Designing a minibinder against a Bacillales sigma factor

The target is a sigma factor from Bacillales, possibly a single domain of it; sigma factors direct bacterial RNA polymerase to promoters. Its site is a largely helical surface where nonpolar side chains lie among polar and charged ones.

Target sequence: MNIKLGLVARAKAGDSDAFQMLIHQEKANLYKMAFVYTRNEDDALEVFQETVYKALISISTLKDDQYVTTWLTRVLINTSVQHRGSGLSFRGLV

Starting binder, 63 residues: MARRLTAREKRRVRRIIRRLRRRLRRVERRGRAAPAGPNAAQIQLIILTFRIDLRLFEDDLDA

In silico complex, binder last:
Amino acid sequence: MNIKLGLVARAKAGDSDAFQMLIHQEKANLYKMAFVYTRNEDDALEVFQETVYKALISISTLKDDQYVTTWLTRVLINTSVQHRGSGLSFRGLV
Amino acid sequence: MARRLTAREKRRVRRIIRRLRRRLRRVERRGRAAPAGPNAAQIQLIILTFRIDLRLFEDDLDA
Repeated sequence: MNIKLGLVARAKAGDSDAFQMLIHQEKANLYKMAFVYTRNEDDALEVFQETVYKALISISTLKDDQYVTTWLTRVLINTSVQHRGSGLSFRGLV
Repeated sequence: MARRLTAREKRRVRRIIRRLRRRLRRVERRGRAAPAGPNAAQIQLIILTFRIDLRLFEDDLDA
């Protein structure tokens, strides 16, 4: 089976090492996309970080493991749109 | 032959790492100040997120 699908299954079960390996595979595309939406390196970093956080807490809700890349991309785009008008604090750091 | 980061790319990655480390220390202090507080679990997940991100960018500097 695809190595990525094995990582997704493990990450959904709470394996943080598998989650990190999955994010490592997606990092270049996610960070590049964050920059496209924010046009600012500091904001792109913050959007990327919030995307990783949101994915960490919600990957267990992913219905079809085959679509993990599309799902991460949607999390990032939603985060980028919400971020455009305000600075990042992980919104919940308070 | 492995592609090496340019000097400009390395400077950018080092700046990111410094910012992530500074912010991680701030979140860690908040966690220590209120270890049984209402946000304690969320703070630990945020700390984990910073550590994941730091590893990703630190790996970019390792040839």

The binder's arginine-rich first helix faces the target's acidic E41, D42 and E46. Its second helix runs across the target's F19, F48, V52, Y53 and F90. Each design alters the working design, meaning the best so far, and is compared with it. All structures and binding effects here are computed rather than measured, and they may be mistaken.

1. What happens with R12->W + F50->L + I52->S? The binder's R12 forms a salt bridge with target E41, its F50 rests against target Q49 and F90, and its I52 meets target F19 and Q20. Computed binding goes down sharply, and no reliable placement emerges. Losing a charge pair while trimming two nonpolar side chains may cost too much at once.

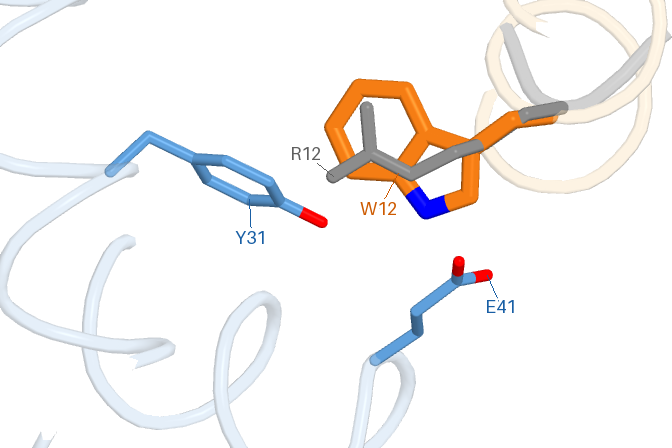
R12->W overlaid on the earlier pose near target Y31 and E41, with the old side chain gray, the new one orange and target residues blue. In every panel, a dashed line is a polar contact in that particular model; a bond that most other predictions lack is treated as absent in the text.

2. How does the binder fare with R19->D + R32->A + L45->Q? Its R19 pairs with target D42 and E46, its L45 leans on target Y53, and its R32 has no lasting contact. It is predicted to bind far more weakly, with no dependable pose. An aspartate facing two target carboxylates should be repelled, which makes R19->D the likeliest cause.

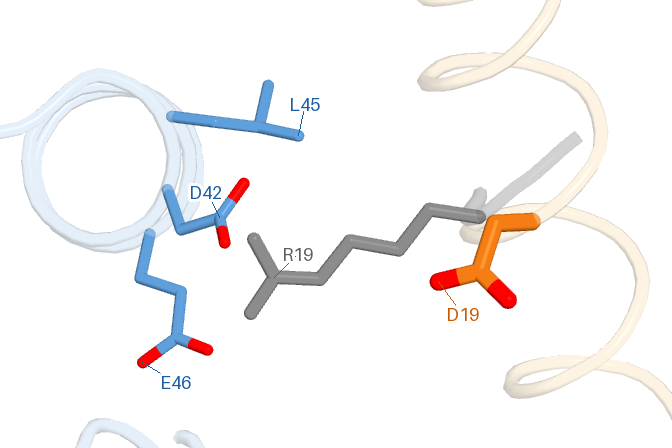
R19->D overlaid on the earlier pose beside target D42, L45 and E46.

3. What about L20->F + L48->E + L56->Y? Binder L20 touches target L45 and Q49, binder L48 meets target L56, and binder L56 sits among target H24, K27 and F48. The predicted effect is strongly negative, and the placement becomes uncertain. Glutamate is a poor partner for a leucine, and the larger rings may crowd their surroundings.

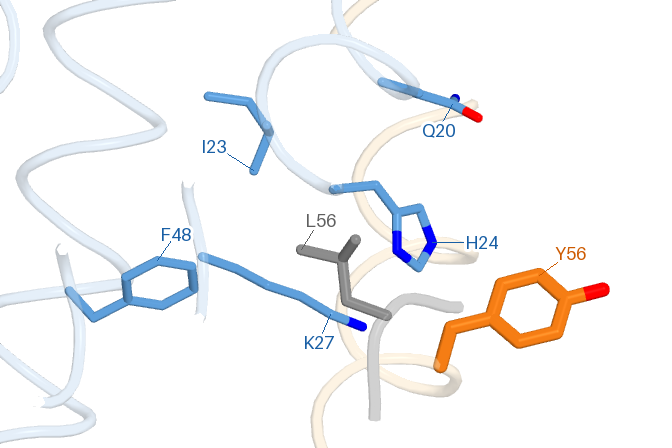
L56->Y with target Q20, I23, H24, K27 and F48.

4. Where does R12->L + R19->K + N39->D + L48->Y lead? The binder's two arginines pair with the target's acidic patch, its L48 touches target L56, and its loop residue N39 has no regular partner. This design underperforms in silico. L12 still touches target E41 but cannot pair with its charge, while K19 keeps the salt bridge to target D42 and loses the one to E46. Y48 still meets target L56, but binder F57 leaves target Y31 and L45. Weaker charge pairing and looser packing may both contribute.

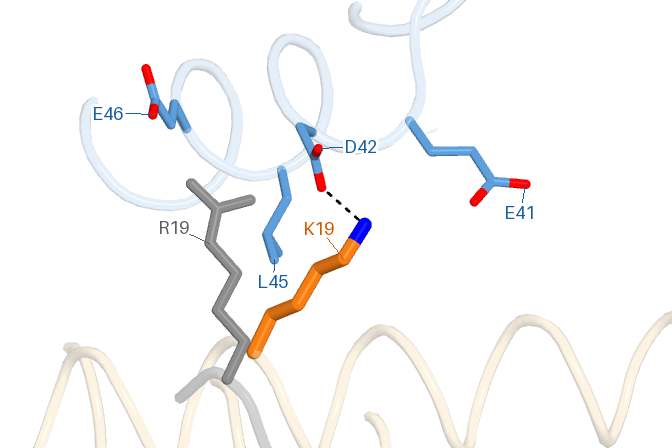
R19->K with target E41, D42, L45 and E46.

5. Does exchanging isomers matter, as in I46->L + L48->I + L56->I? Binder I46 lies against target Y53, F90 and L93, L48 against target L56, and binder L56 against target H24, K27 and F48. Computed binding goes down. L46 adds target V94 and I48 keeps its partner, but I56 trades target F48 for I23, and binder F57 slips off target Y31. Isoleucine branches closer to the backbone than leucine, so it may fit less well against F48.

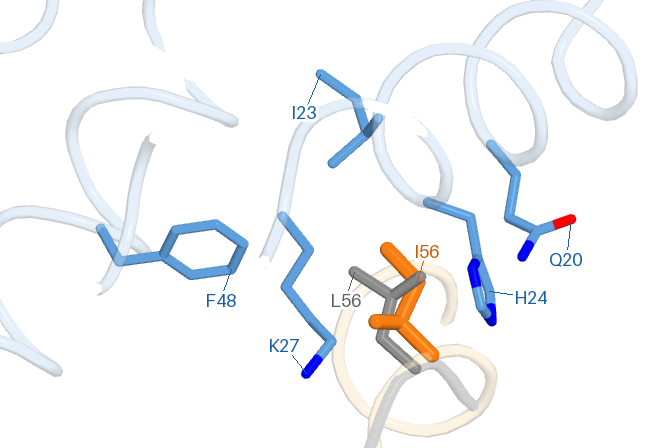
I56, from the change L56->I, with target Q20, I23, H24, K27 and F48.

6. What follows from R19->G + L20->F + N39->S + D59->T? In the binder, R19 pairs with target D42 and E46, L20 meets target L45 and Q49, D59 grazes target H24, and N39 has no settled contact. The design is predicted to bind worse, and its pose cannot be trusted. Glycine removes the charge and tends to loosen a helix, a plausible but unproven cause.

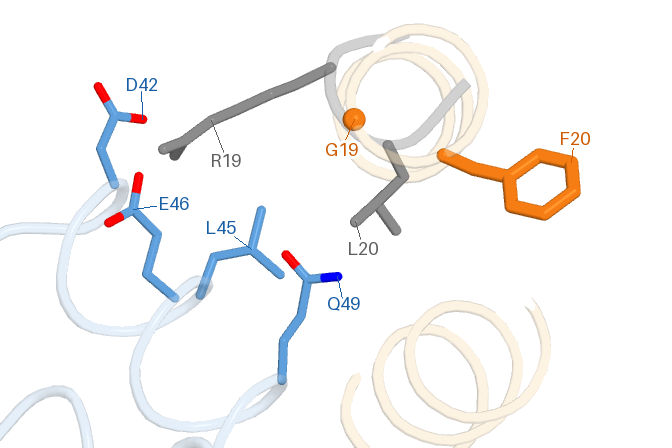
R19->G and L20->F overlaid on the earlier pose near target D42, L45, E46 and Q49.

7. How do two new rings behave, in L20->Y + R55->F? Binder L20 contacts target L45 and Q49, and binder R55 lies along target Q20. The predicted effect is negative. No convincing complex forms in the model, so the contacts offer no explanation.

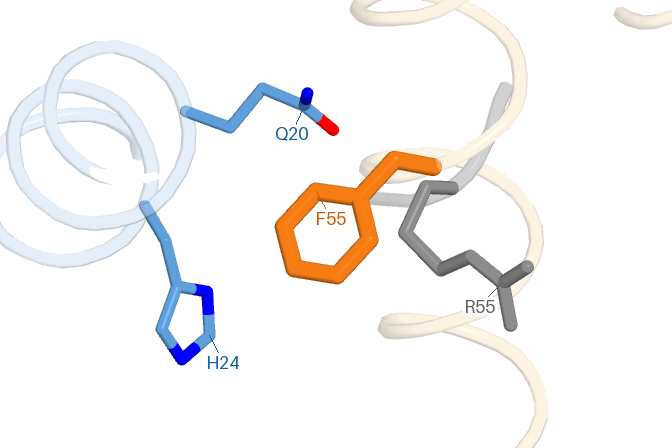
R55->F with target Q20 and H24.

8. What comes of L20->I + R23->Y + R30->S + F50->L? The binder's R23 pairs with target E46, and its R30 hydrogen-bonds to the backbone of target L93. Its L20 touches target L45 and Q49, and its F50 touches target Q49 and F90. The design underperforms badly in silico and has no clear placement. Removing two long polar side chains together may leave the first helix poorly anchored.

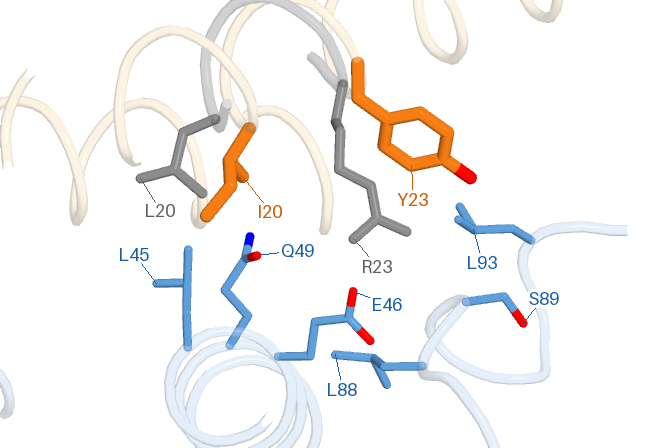
R23->Y and L20->I overlaid on the earlier pose near target L45, E46, Q49 and L93.

9. What do the new charges in N39->D + F50->K do? Binder N39 has no steady partner, while binder F50 sits against target Q49 and F90. Computed binding drops steeply, leaving the pose in doubt. Lysine probably pays a price for shedding water beside F90, although the loop change is not tested alone.

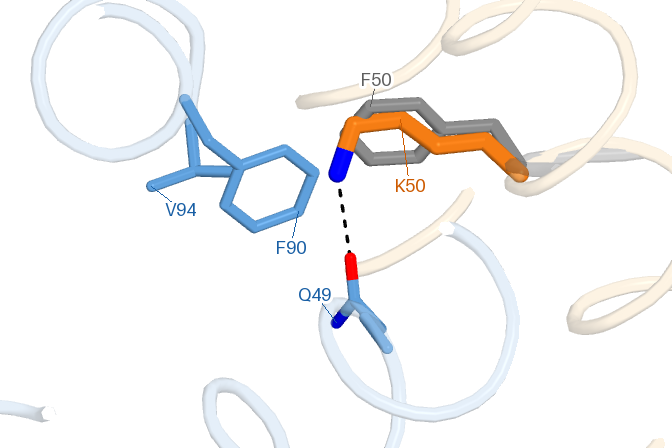
F50->K with target Q49, F90 and V94.

10. How does I46->R + F57->L turn out? Binder I46 nestles among target Y53, F90 and L93, and binder F57 reaches target K27, Y31 and L45. The design is predicted to bind much worse, with no reliable pose. A charge in that nonpolar cluster is probably costly, and leucine may not span what the ring did.

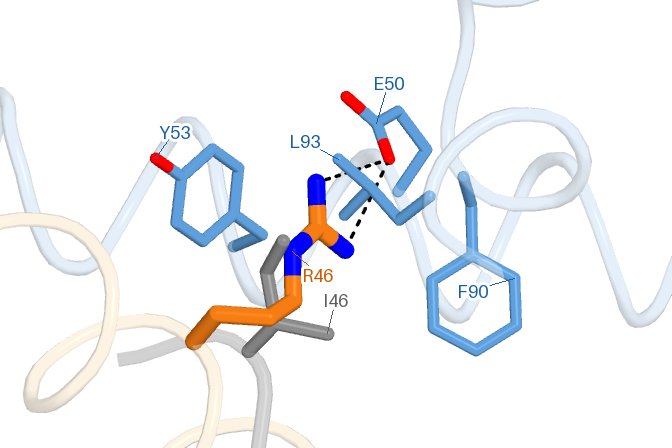
I46->R with target E50, Y53, F90 and L93.

11. What if each side chain keeps its character, as in R19->K + I46->F + I52->V? Binder R19 pairs with target D42 and E46, I46 meets target Y53, F90 and L93, and I52 meets target F19 and Q20. The predicted effect is large and negative, and the placement is unsettled. Phenylalanine may be too bulky at 46, but the three changes cannot be separated.

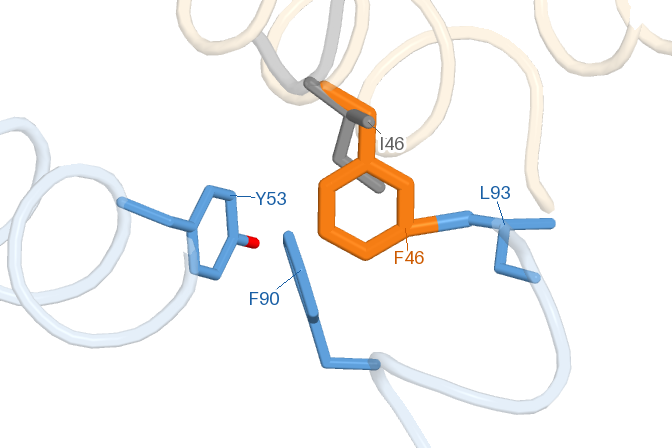
I46->F with target Y53, F90 and L93.

12. What results from K10->R + L45->Q + F50->L + R55->F? Binder L45 touches target Y53, F50 touches target Q49 and F90, R55 touches target Q20, and K10 has no lasting contact. Computed binding goes up, and this becomes the working design. Q45 now meets target I57, F55 stays against target Q20, and L50 has no consistent partner. Binder L48 gains target S16, and binder D59 hydrogen-bonds to target H24. Three of these changes appeared earlier in losing designs, so the gain may reflect a slightly reseated second helix more than any one residue.

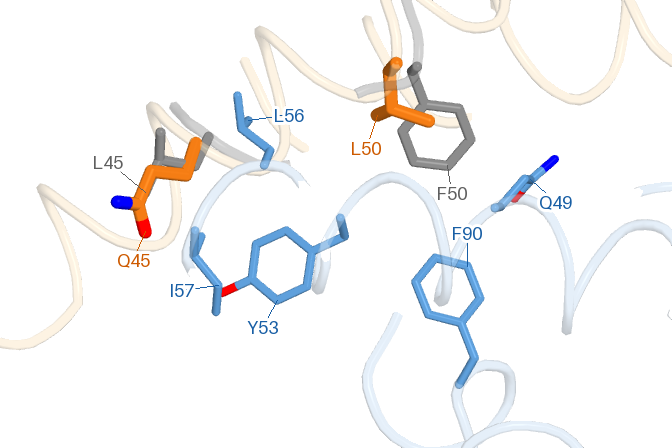
L45->Q and F50->L with target Q49, Y53, L56, I57 and F90.

13. What is the effect of R21->K + D53->L? Binder R21 has no regular target contact, and binder D53 only brushes target F48, Q49 and V52. The design is predicted to bind far more tightly, and both changes carry forward. L53 settles against all three residues, and binder F57 also gains target F48. Since K21 remains out of contact, the likely cause is the replacement of a carboxylate with a nonpolar side chain over a mostly nonpolar patch.

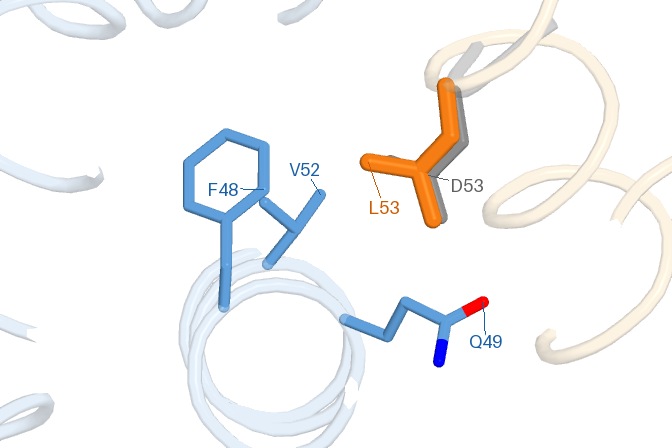
D53->L with target F48, Q49 and V52.

14. How does the working design respond to R12->N + Q42->D + L53->A? Binder R12 pairs with target E41, Q42 hydrogen-bonds to target Y53 and touches target L93, and L53 covers target F48, Q49 and V52. Computed binding falls a long way, and no trustworthy pose remains. Alanine probably leaves that patch underfilled, though the lost salt bridge and the new charge at 42 may share the blame.

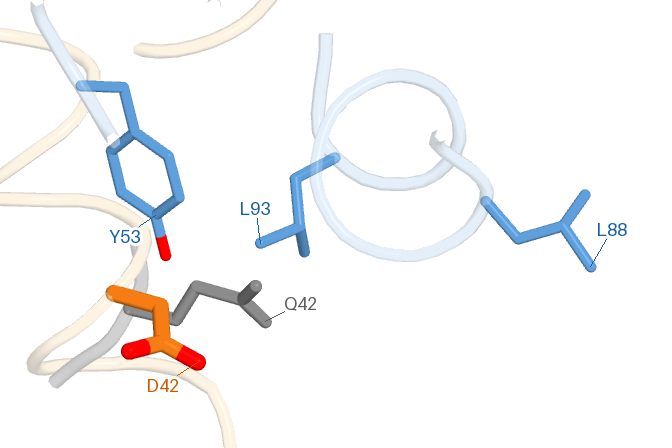
Q42->D with target Y53, L88 and L93.

15. What does L20->Y + L48->I + I52->V bring? Binder L20 rests on target Q49, L48 on target S16 and L56, and I52 on target F19 and Q20. This design outperforms the working design in silico and replaces it. Y20 hydrogen-bonds to target Q49, I48 keeps both partners, and V52 adds target I23. Binder R12 gains a salt bridge to target D42, as binder R19 and R23 lose theirs to D42 and E46. Each change appeared in a losing design before, so their value seems to depend on the surrounding residues, perhaps including L53.

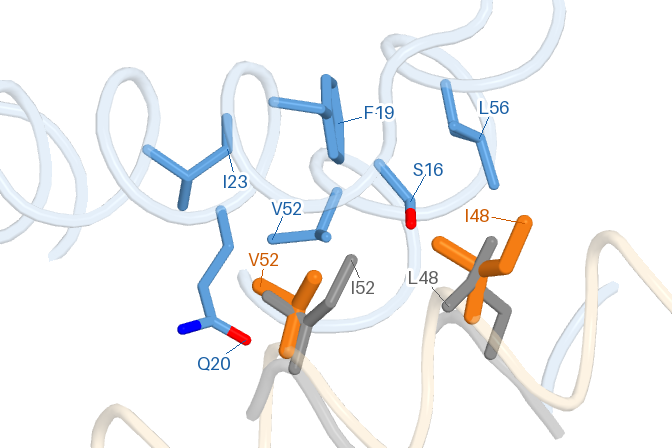
I52->V and L48->I with target S16, F19, Q20, I23, V52 and L56.

16. What difference does V27->A + R32->A + N39->K make? Binder V27 just skims target V94, and binder R32 and N39 have no steady partners. Computed binding is essentially unchanged, so the working design stays. None of the new side chains holds on to the target, which suggests that these positions contribute little.

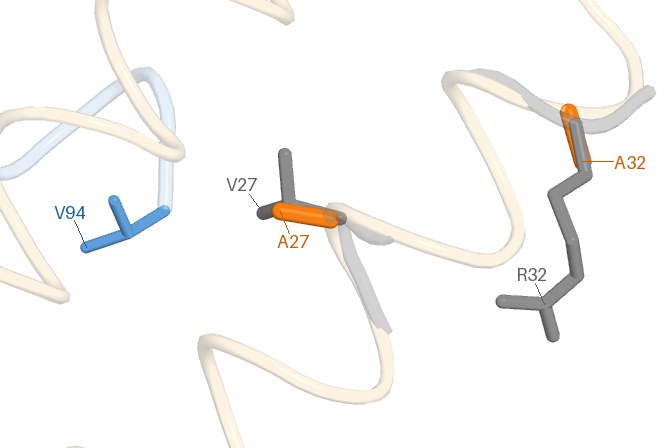
V27->A and R32->A, with target V94.

17. And what of Q44->R + L50->Y? Binder Q44 has no lasting contact, while binder L50 now lies against target F90. The design is predicted to bind far more weakly and lacks a dependable pose. The starting design accommodated phenylalanine at 50, so tyrosine's hydroxyl or a tighter local fit may be responsible, though R44 cannot be excluded.

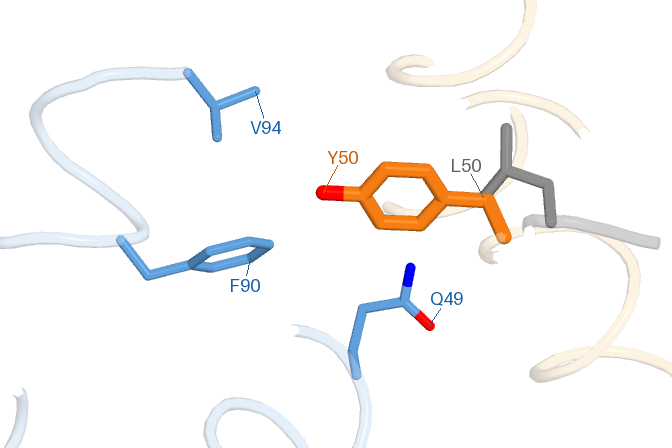
L50->Y with target Q49, F90 and V94.

The best overall is design 15, which also carries the changes from designs 12 and 13. It is predicted to bind far better than the starting binder, with a confidently modelled interface.

Final sequence: MARRLTARERRRVRRIIRRYKRRLRRVERRGRAAPAGPNAAQIQQIIITLRVLLFLFEDDLDA

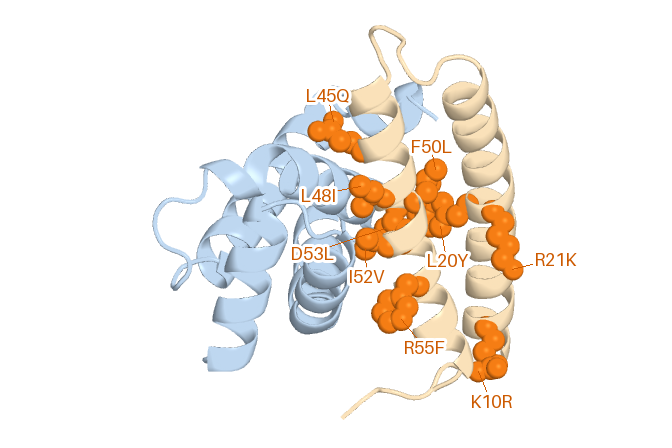
The whole final complex, with the target pale blue, the binder pale orange and side chains that differ from the start as orange spheres.

The predictions favor a continuous, mostly nonpolar face on the binder's second helix. The strongest hint is leucine at 53, against target F48, Q49 and F90. Around it, binder I46 and L50 meet target F90, binder V52 meets target F19 and I23, and binder I48 meets target L56. Binder L56 lies against target F48, and binder F57 against target L45.

At the edges, the predictions favor polar partners. Binder R12 pairs with target E41 and D42, Y20 hydrogen-bonds to target Q49, and R30 reaches the backbone of target L93. Binder D59 and D60 engage target H24 and K27. Binder positions 27, 32 and 39 appear tolerant.

The predictions argue against charges at binder positions 46, 48, 50 and 53, an acid at 19, phenylalanine at 46, tyrosine at 50 and alanine at 53. Each lesson comes from changes made together, and several changes appear in both losing and winning designs, so a side chain is best judged alongside its neighbors.